# Substitutions in a minibinder against a JAB domain-containing protein

The target was a JAB domain-containing protein from Enterobacteriaceae, with this sequence: MVSVIAGEWIVRYDQGLEQKLRHTRLQALPNETGGAIVGITDFKNKTIILVDVLPEPIDSKSSPAFFVRGEEGQKEALERVQQLTARVVDYVGEWHSHPQGFSAKASNEDDNLIKKLHQKMSVEGLPAVMLIVAENDINIIVR

The starting design was a helical minibinder of 63 residues: MSKEYKELLEKLGMTPDEFLKWARIMSRILDELEEYGFDDSNDERFKQLRKNYREYKRILEEV

Predicted starting complex, target first:
Amino acid sequence: MVSVIAGEWIVRYDQGLEQKLRHTRLQALPNETGGAIVGITDFKNKTIILVDVLPEPIDSKSSPAFFVRGEEGQKEALERVQQLTARVVDYVGEWHSHPQGFSAKASNEDDNLIKKLHQKMSVEGLPAVMLIVAENDINIIVR
Amino acid sequence: MSKEYKELLEKLGMTPDEFLKWARIMSRILDELEEYGFDDSNDERFKQLRKNYREYKRILEEV
Repeated sequence: MVSVIAGEWIVRYDQGLEQKLRHTRLQALPNETGGAIVGITDFKNKTIILVDVLPEPIDSKSSPAFFVRGEEGQKEALERVQQLTARVVDYVGEWHSHPQGFSAKASNEDDNLIKKLHQKMSVEGLPAVMLIVAENDINIIVR
Repeated sequence: MSKEYKELLEKLGMTPDEFLKWARIMSRILDELEEYGFDDSNDERFKQLRKNYREYKRILEEV
């Protein structure tokens, strides 16, 4: 189990999830890849537990320079998770990868995506997670 | 596969492999919350999560 501090939040995830993301990144190289993250937001302890990621939608757009998540099948996949877990596990954010030679530091485009996601999530009073996985590092941003 | 298990999979819209994956995830979530010391005693969603997990485990054990 890994815990990291992201602003006022603690983000927790196990090594199995990290291994899954690193494997998924390797399979997509030289393109970026990504998907929606599902997890648990604990407001009392300012903790977000990352549980799993949803499969990348087939209508996603990816290149070595960026990733844009599609919509195909995403509502249904999220609804199944919500139904199974009595909505304890729900949408918490997005992840994507960076190709070889790049760190997990957020690009200007990543910063714009975080800002847009924050605006959308804050309407419901929820924090938003962005997780970036690179060859040698992982960056987790909560807004 | 029991009739009850098949009916549950149809209700959830899941294959057996997807359901088994999520059953393992639910077990891990419950273990995590216990280790973490999360106080879920008054959270109806967590009570329902525990109830769901017990029911799914019961159905799986009857296969």

The site on the target had two neighboring parts. One was a helix bearing R80, V81, Q83, L84 and T85, which led into a loop from A86 to V89. The other was a set of strands bearing the hydrophobic V38, I40, I49 and V51. Charged target residues, including R12, D14, K20, D42 and D52, lay around this surface.

The binder's second helix reached both parts, its third ran along target residues 84 to 88, and the end of its first touched target Q83. All structures and binding outcomes here were computed, and none was measured.

## W22M and R28N

The first mutant changed two residues in the binder's second helix. W22 had rested against target V81, L84 and V51, and R28 had formed a salt bridge with target D14. The predicted call was reduced binding, and the starting design was kept.

The mutant could not be placed reliably on the target. Methionine probably covered less hydrophobic surface than the broad tryptophan ring, but its effect could not be separated from that of R28N.

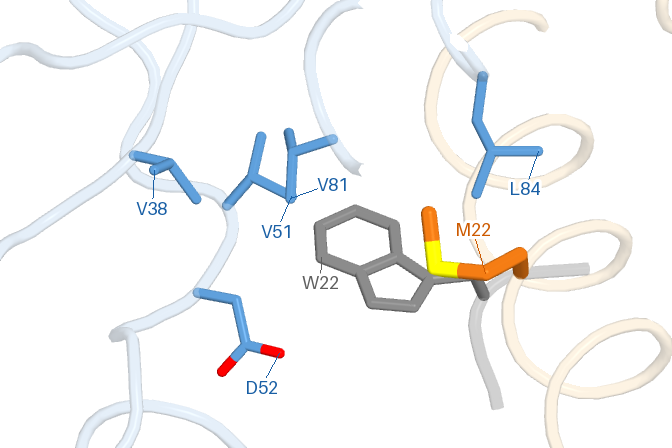
Binder W22M near target V38, V51, D52, V81 and L84, with the old side chain gray, the new one orange and target residues blue. Throughout, dashed lines are the polar contacts of just the one model drawn; a bond that most other predictions lack is treated as absent in the text.

## E32L

E32, in the binder's second helix, had touched target M1 and made a salt bridge with target R12. With leucine there, binding was predicted to be looser than in the best design so far.

Leucine still reached target M1, but the salt bridge was gone, as was the hydrogen bond from binder Y36 to target T47. Nonpolar contact alone seemed a poor exchange for a negative charge beside an arginine.

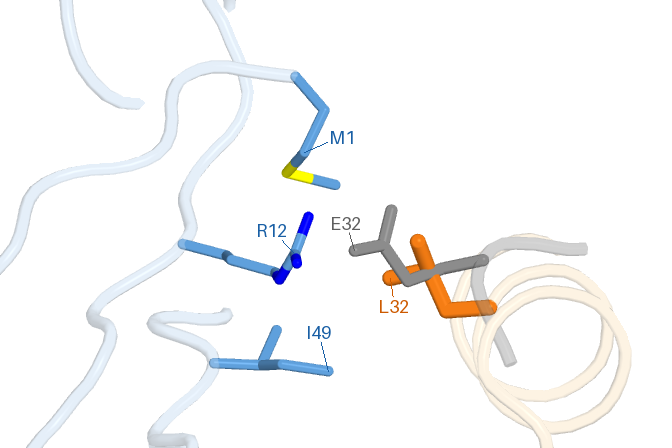
Binder E32L with target M1, R12 and I49.

## G13T and R45V

Binder G13, in the loop after the first helix, had grazed target R80. Binder R45, in the third helix, had hydrogen-bonded to the backbone of target R87. With G13T and R45V installed, the design was expected to be an inferior binder.

Threonine found no lasting partner, and valine only brushed target A86 and V88. Binder M26 and L33 gained packing, while binder K21 lost its salt bridge to target D52. A valine side chain cannot donate a hydrogen bond and threonine restricts a loop more than glycine, so either could have been responsible.

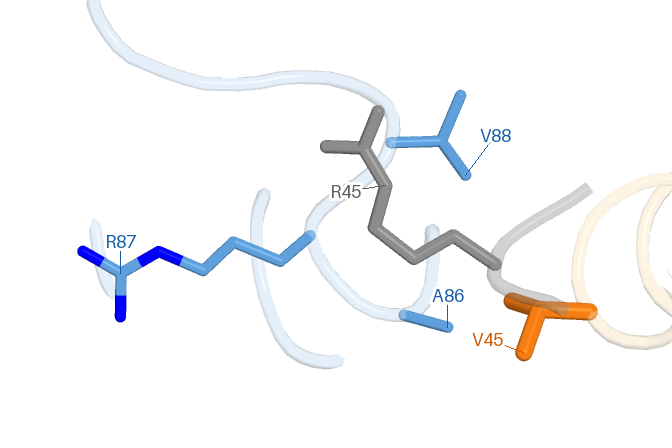
Binder R45V with target A86, R87 and V88.

## E32K and F38H

This mutant reversed the charge of binder E32, the partner of target R12, and put histidine in place of binder F38, a loop residue lying against target D42. Modelled binding was diminished.

Lysine kept only the contact with target M1, and histidine hardly reached target D42. Binder Y36 traded its hydrogen bonds to target D42 and T47 for one to target R12. The result fit a preference for an acid at binder position 32, though F38H may have contributed.

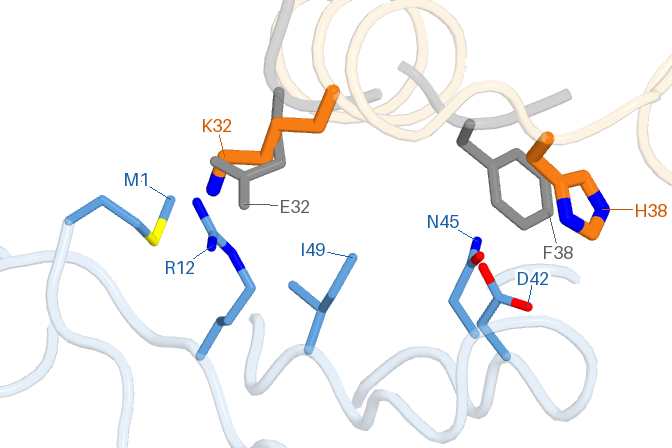
Binder E32K and F38H with target M1, R12, D42, N45 and I49.

## F19Y

F19Y added a hydroxyl to a ring in the binder's second helix that had leaned on target L84. The prediction was reduced binding.

Tyrosine made no consistent contact with the target. A hydroxyl is costly to bury without a partner, so it may have pushed the ring out of its nonpolar setting.

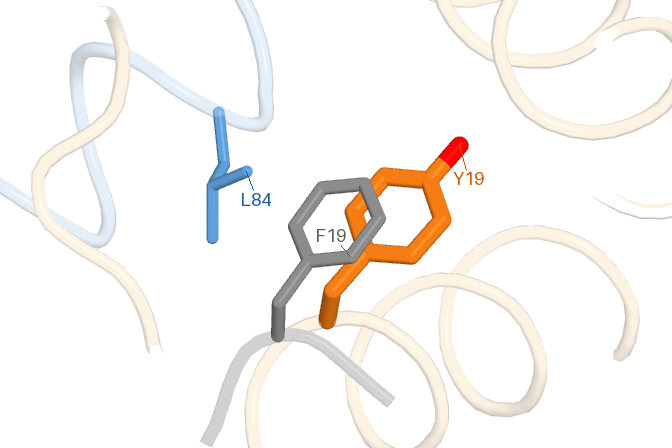
Binder F19Y with target L84.

## W22F and F38R

Binder W22, which had touched target V51, V81 and L84, became phenylalanine, and binder F38, beside target D42, became arginine. This pair was computed to bind far more loosely than the best design so far.

No trustworthy bound arrangement emerged. The smaller ring may have failed to span the target's helix and strands as tryptophan had, but the new arginine could also have mattered.

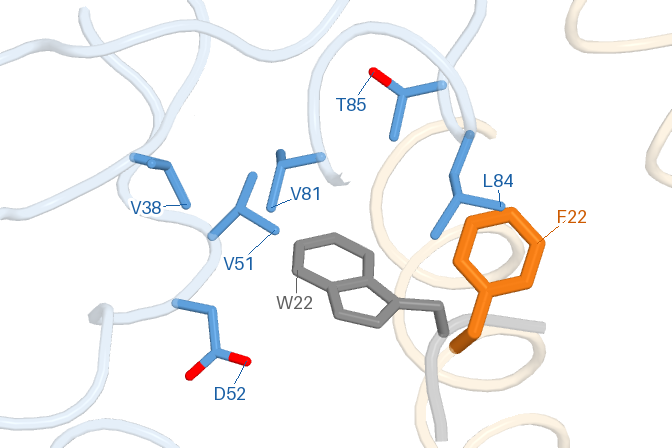
Binder W22F with target V38, V51, D52, V81, L84 and T85.

## R45K

Binder R45 had donated a hydrogen bond to the backbone of target R87. With lysine installed there, the design was expected to be an equivalent binder, and the substitution was not carried forward.

Lysine lay against target R87 without that hydrogen bond. A long, flexible, positive side chain thus appeared sufficient beside this loop.

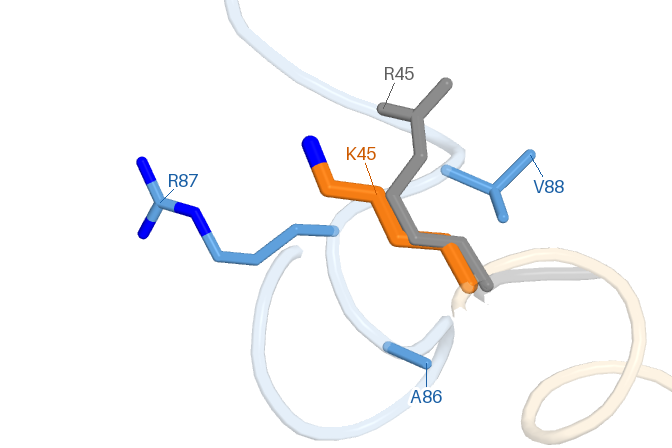
Binder R45K with target A86, R87 and V88.

## R28K and R45M

Two binder arginines were replaced here: R28, which had paired with target D14, and R45, which had reached the backbone of target R87. Predicted binding was diminished.

The complex was too uncertain for contacts to be read. Methionine is about as long as lysine but uncharged, which hinted that charge mattered at binder position 45, although R28K was never tested alone.

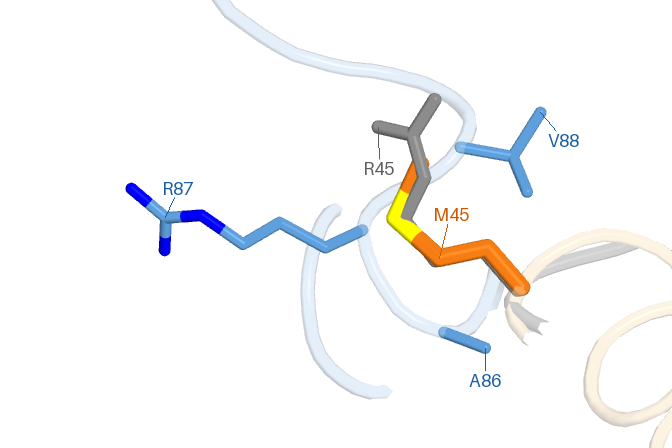
Binder R45M with target A86, R87 and V88.

## K21E

K21, in the binder's second helix, had formed a salt bridge with target D52 while sitting near the like charge of target K20. For K21E, the predicted call was essentially no change in binding, so lysine stayed.

Glutamate engaged neither residue steadily. Beside a pair of opposite charges, either sign meets both attraction and repulsion, which may be why the reversal mattered little.

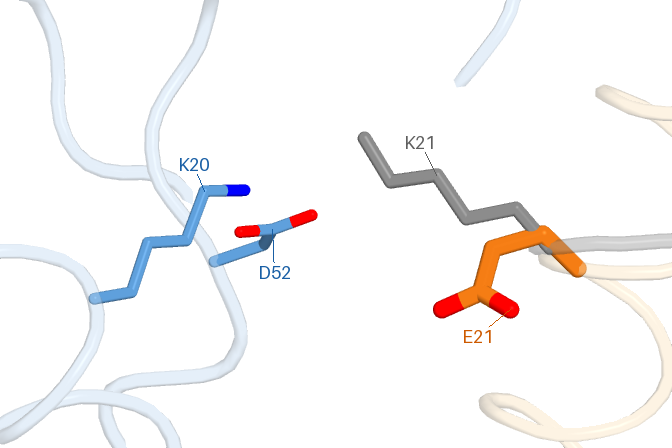
Binder K21E with target K20 and D52.

## R45I

This mutant put isoleucine in place of binder R45, the hydrogen-bond donor to the backbone of target R87. It was predicted to bind far more loosely than the best design so far.

The binder had no dependable placement, but this time the loss could be assigned to a single substitution. Set beside the lysine, valine and methionine mutants, it suggested that this position needed reach and positive charge, both of which a short, branched hydrocarbon lacks.

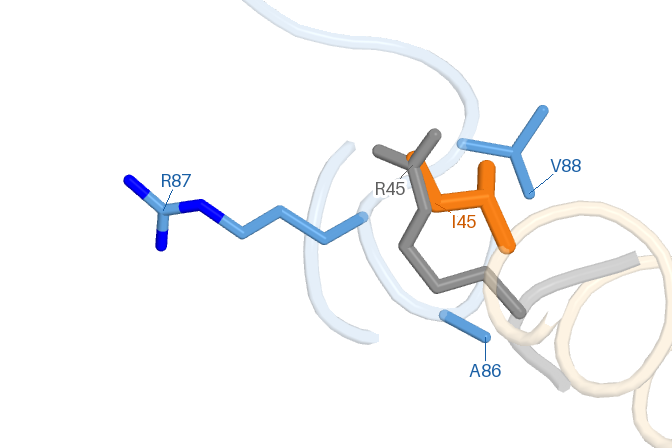
Binder R45I, laid onto the earlier design's pose, with target A86, R87 and V88.

## K11H and F19Y

K11, in the binder's first helix, had only skimmed target Q83, while binder F19 had rested on target L84. With K11H and F19Y installed, the design was modelled as an inferior binder.

Histidine stayed at the fringe of target Q83, and tyrosine again lost target L84. Since F19Y had been unfavorable alone, it was the likelier cause.

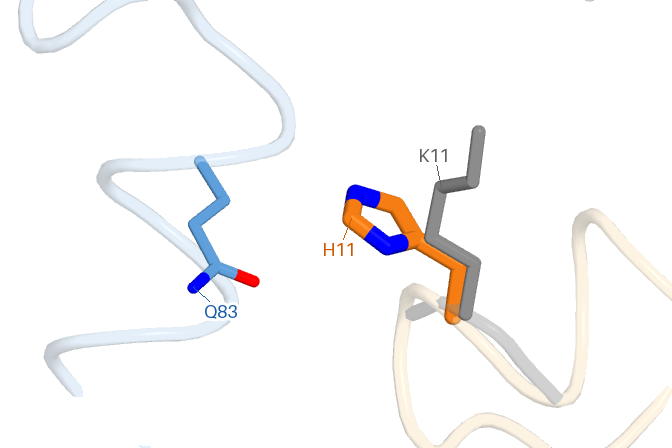
Binder K11H with target Q83.

## F46L

Here leucine replaced F46, a residue of the binder's third helix that had sat against target V88. Computed binding was largely unaffected, and phenylalanine was retained.

Leucine made the same contact, suggesting that this spot needed a hydrophobic side chain but not necessarily a ring.

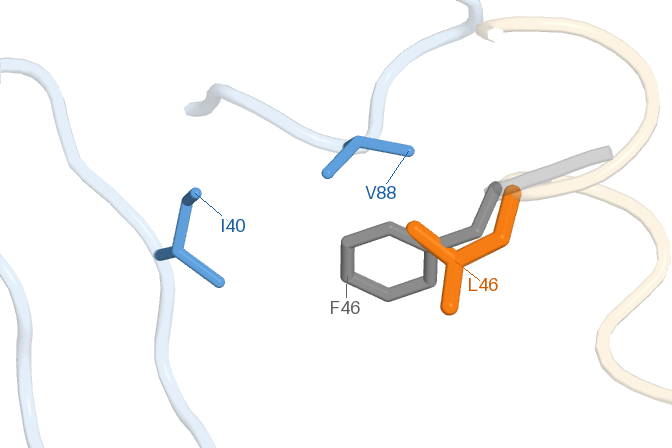
Binder F46L with target I40 and V88.

## Q48I and Y56E

Both substitutions fell in the binder's third helix, where Q48 had touched target A86 and Y56 had touched target L84. The prediction was about the same binding, and neither was adopted.

Isoleucine kept the contact with target A86, whereas glutamate had no regular partner. Other contacts shifted: binder L12 and M14 lost packing against the target helix, while the backbone of binder G13 gained a hydrogen bond to target R80 and binder I29 reached target I49. Gains and losses may have cancelled.

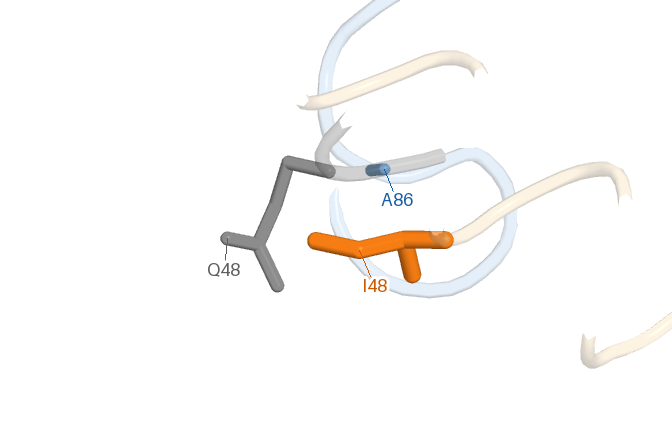
Binder Q48I with target A86.

## F19L and R45K

Binder F19, on target L84, became leucine, and binder R45, bonded to the backbone of target R87, became lysine. In the prediction, this mutant was hard to distinguish from the best design so far, which remained the starting sequence.

Lysine again lay along target R87, and leucine only grazed target L84. Because weakening that contact was tolerated here, the penalty for F19Y probably owed more to the hydroxyl than to lost packing alone.

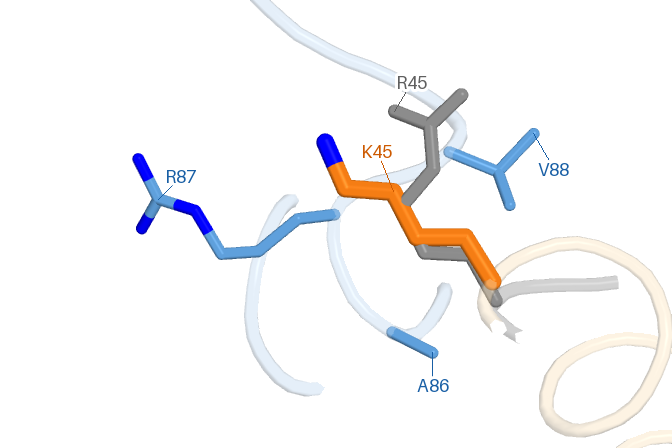
Binder R45K with target A86, R87 and V88.

## K21Y

Binder K21 had been drawn toward target D52 while close to the positive target K20. With tyrosine installed, the design was expected to be a superior binder, and K21Y was carried forward.

Tyrosine hydrogen-bonded to both target K20 and D52 and laid its ring against the latter. A neutral hydroxyl can both donate and accept, so it plausibly suited this mixed pair in a way that neither lysine nor glutamate could. Elsewhere, binder Y36 gave up target R12 and T47 and met target I49.

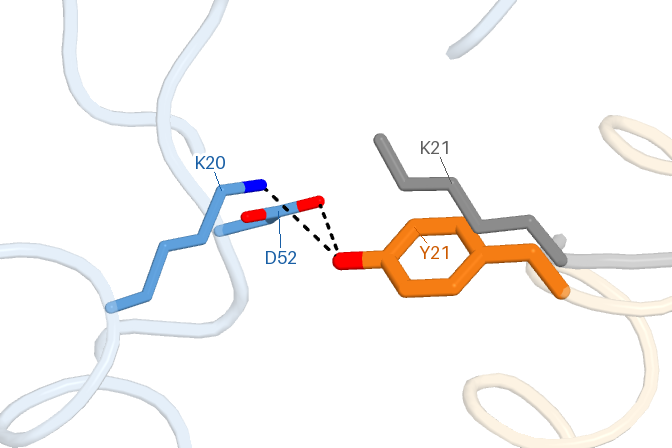
Binder K21Y with target K20 and D52.

## L49F and L60I

Two substitutions in the binder's third helix were examined on top of K21Y. L49 had nestled against target T85 and V88, while L60 had made no persistent target contact. Predicted binding was greatly enhanced, and both joined the best design so far.

Phenylalanine touched the same target residues, and isoleucine remained off the interface. The larger ring may have filled the space by target T85 and V88 more completely. However, the unchanged partners did not explain so large a gain, and an effect of L60I on the binder's own fold could not be excluded.

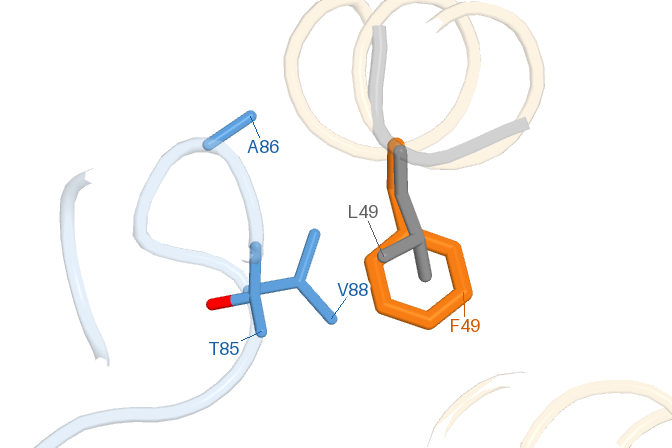
Binder L49F with target T85, A86 and V88.

## Y56I

In the best design so far, binder Y56 both lay against target L84 and hydrogen-bonded to its backbone. The Y56I mutant was predicted to bind more loosely.

Isoleucine scarcely reached target L84, and binder F19 also lost hold of it, although binder N52 gained a hydrogen bond to the backbone of target Q83. Losing tyrosine's reach and hydroxyl was the likely cost. Y56E may have been tolerated earlier because the hydrogen bond was absent from the starting design, or because Q48I compensated.

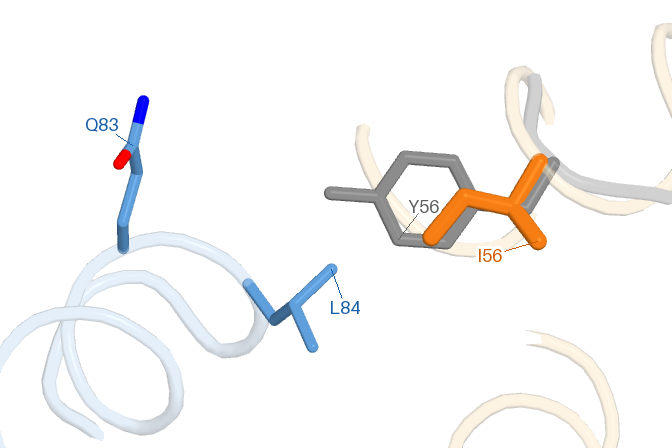
Binder Y56I with target Q83 and L84.

## I29L

I29, in the binder's second helix, had covered target I40 and V51. With leucine installed, the design was modelled as an equivalent binder, and isoleucine stayed.

Leucine touched the same residues, as might be expected of an equally hydrophobic isomer. The salt bridge from binder R28 to target D14 disappeared, suggesting that it was not essential in this background.

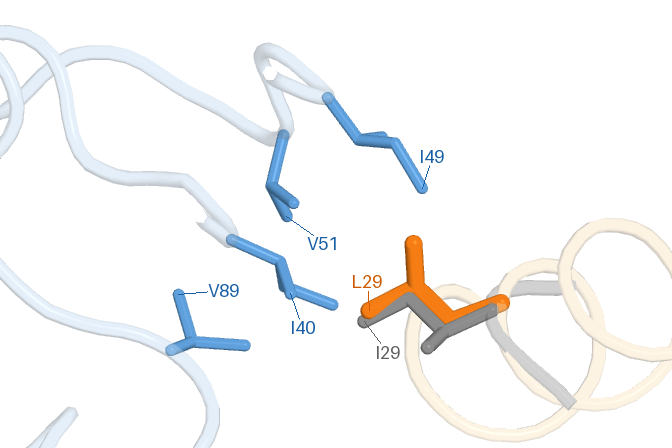
Binder I29L with target I40, I49, V51 and V89.

## The final design

The best design overall carried K21Y, L49F and L60I and was predicted to bind far better than the start: MSKEYKELLEKLGMTPDEFLYWARIMSRILDELEEYGFDDSNDERFKQFRKNYREYKRIIEEV

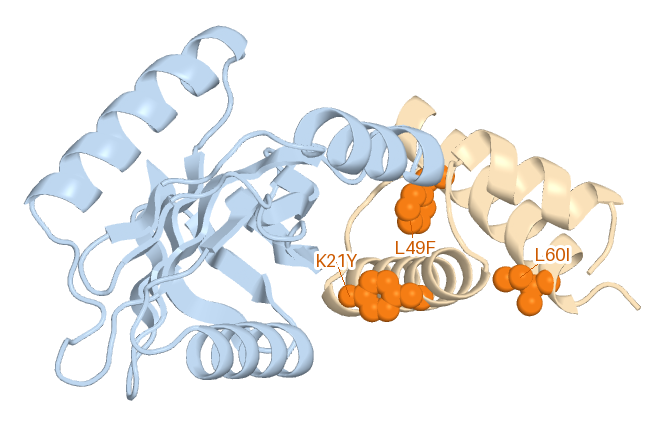
The whole final complex, with the target pale blue, the binder pale orange and the side chains that differ from the start as orange spheres.

## What the target wanted from a binder

The predictions favored a hydrophobic center built around target L84. Binder W22 joined that residue to target V51, D52, V81 and V89, with binder L12, M14, F19 and M26 also gathered on it. Binder N52 and Y56 hydrogen-bonded to its backbone. Nearby, binder F49, introduced together with I60, covered target T85 and V88. Leucine served about as well as the original residues at binder positions 19, 29 and 46.

Around that center, the predictions favored polar groups matched to their neighbors: tyrosine at binder position 21 for target K20 and D52, glutamate at position 32 for target R12, and arginine or lysine at position 45 for the loop at target R87.

They disfavored hydrophobic residues at binder position 45, removal of the acid at 32, tyrosine at 19 and isoleucine at 56. Both mutants that shrank binder W22 also fared worse, and although each carried a second substitution, keeping the tryptophan was the choice the predictions best supported.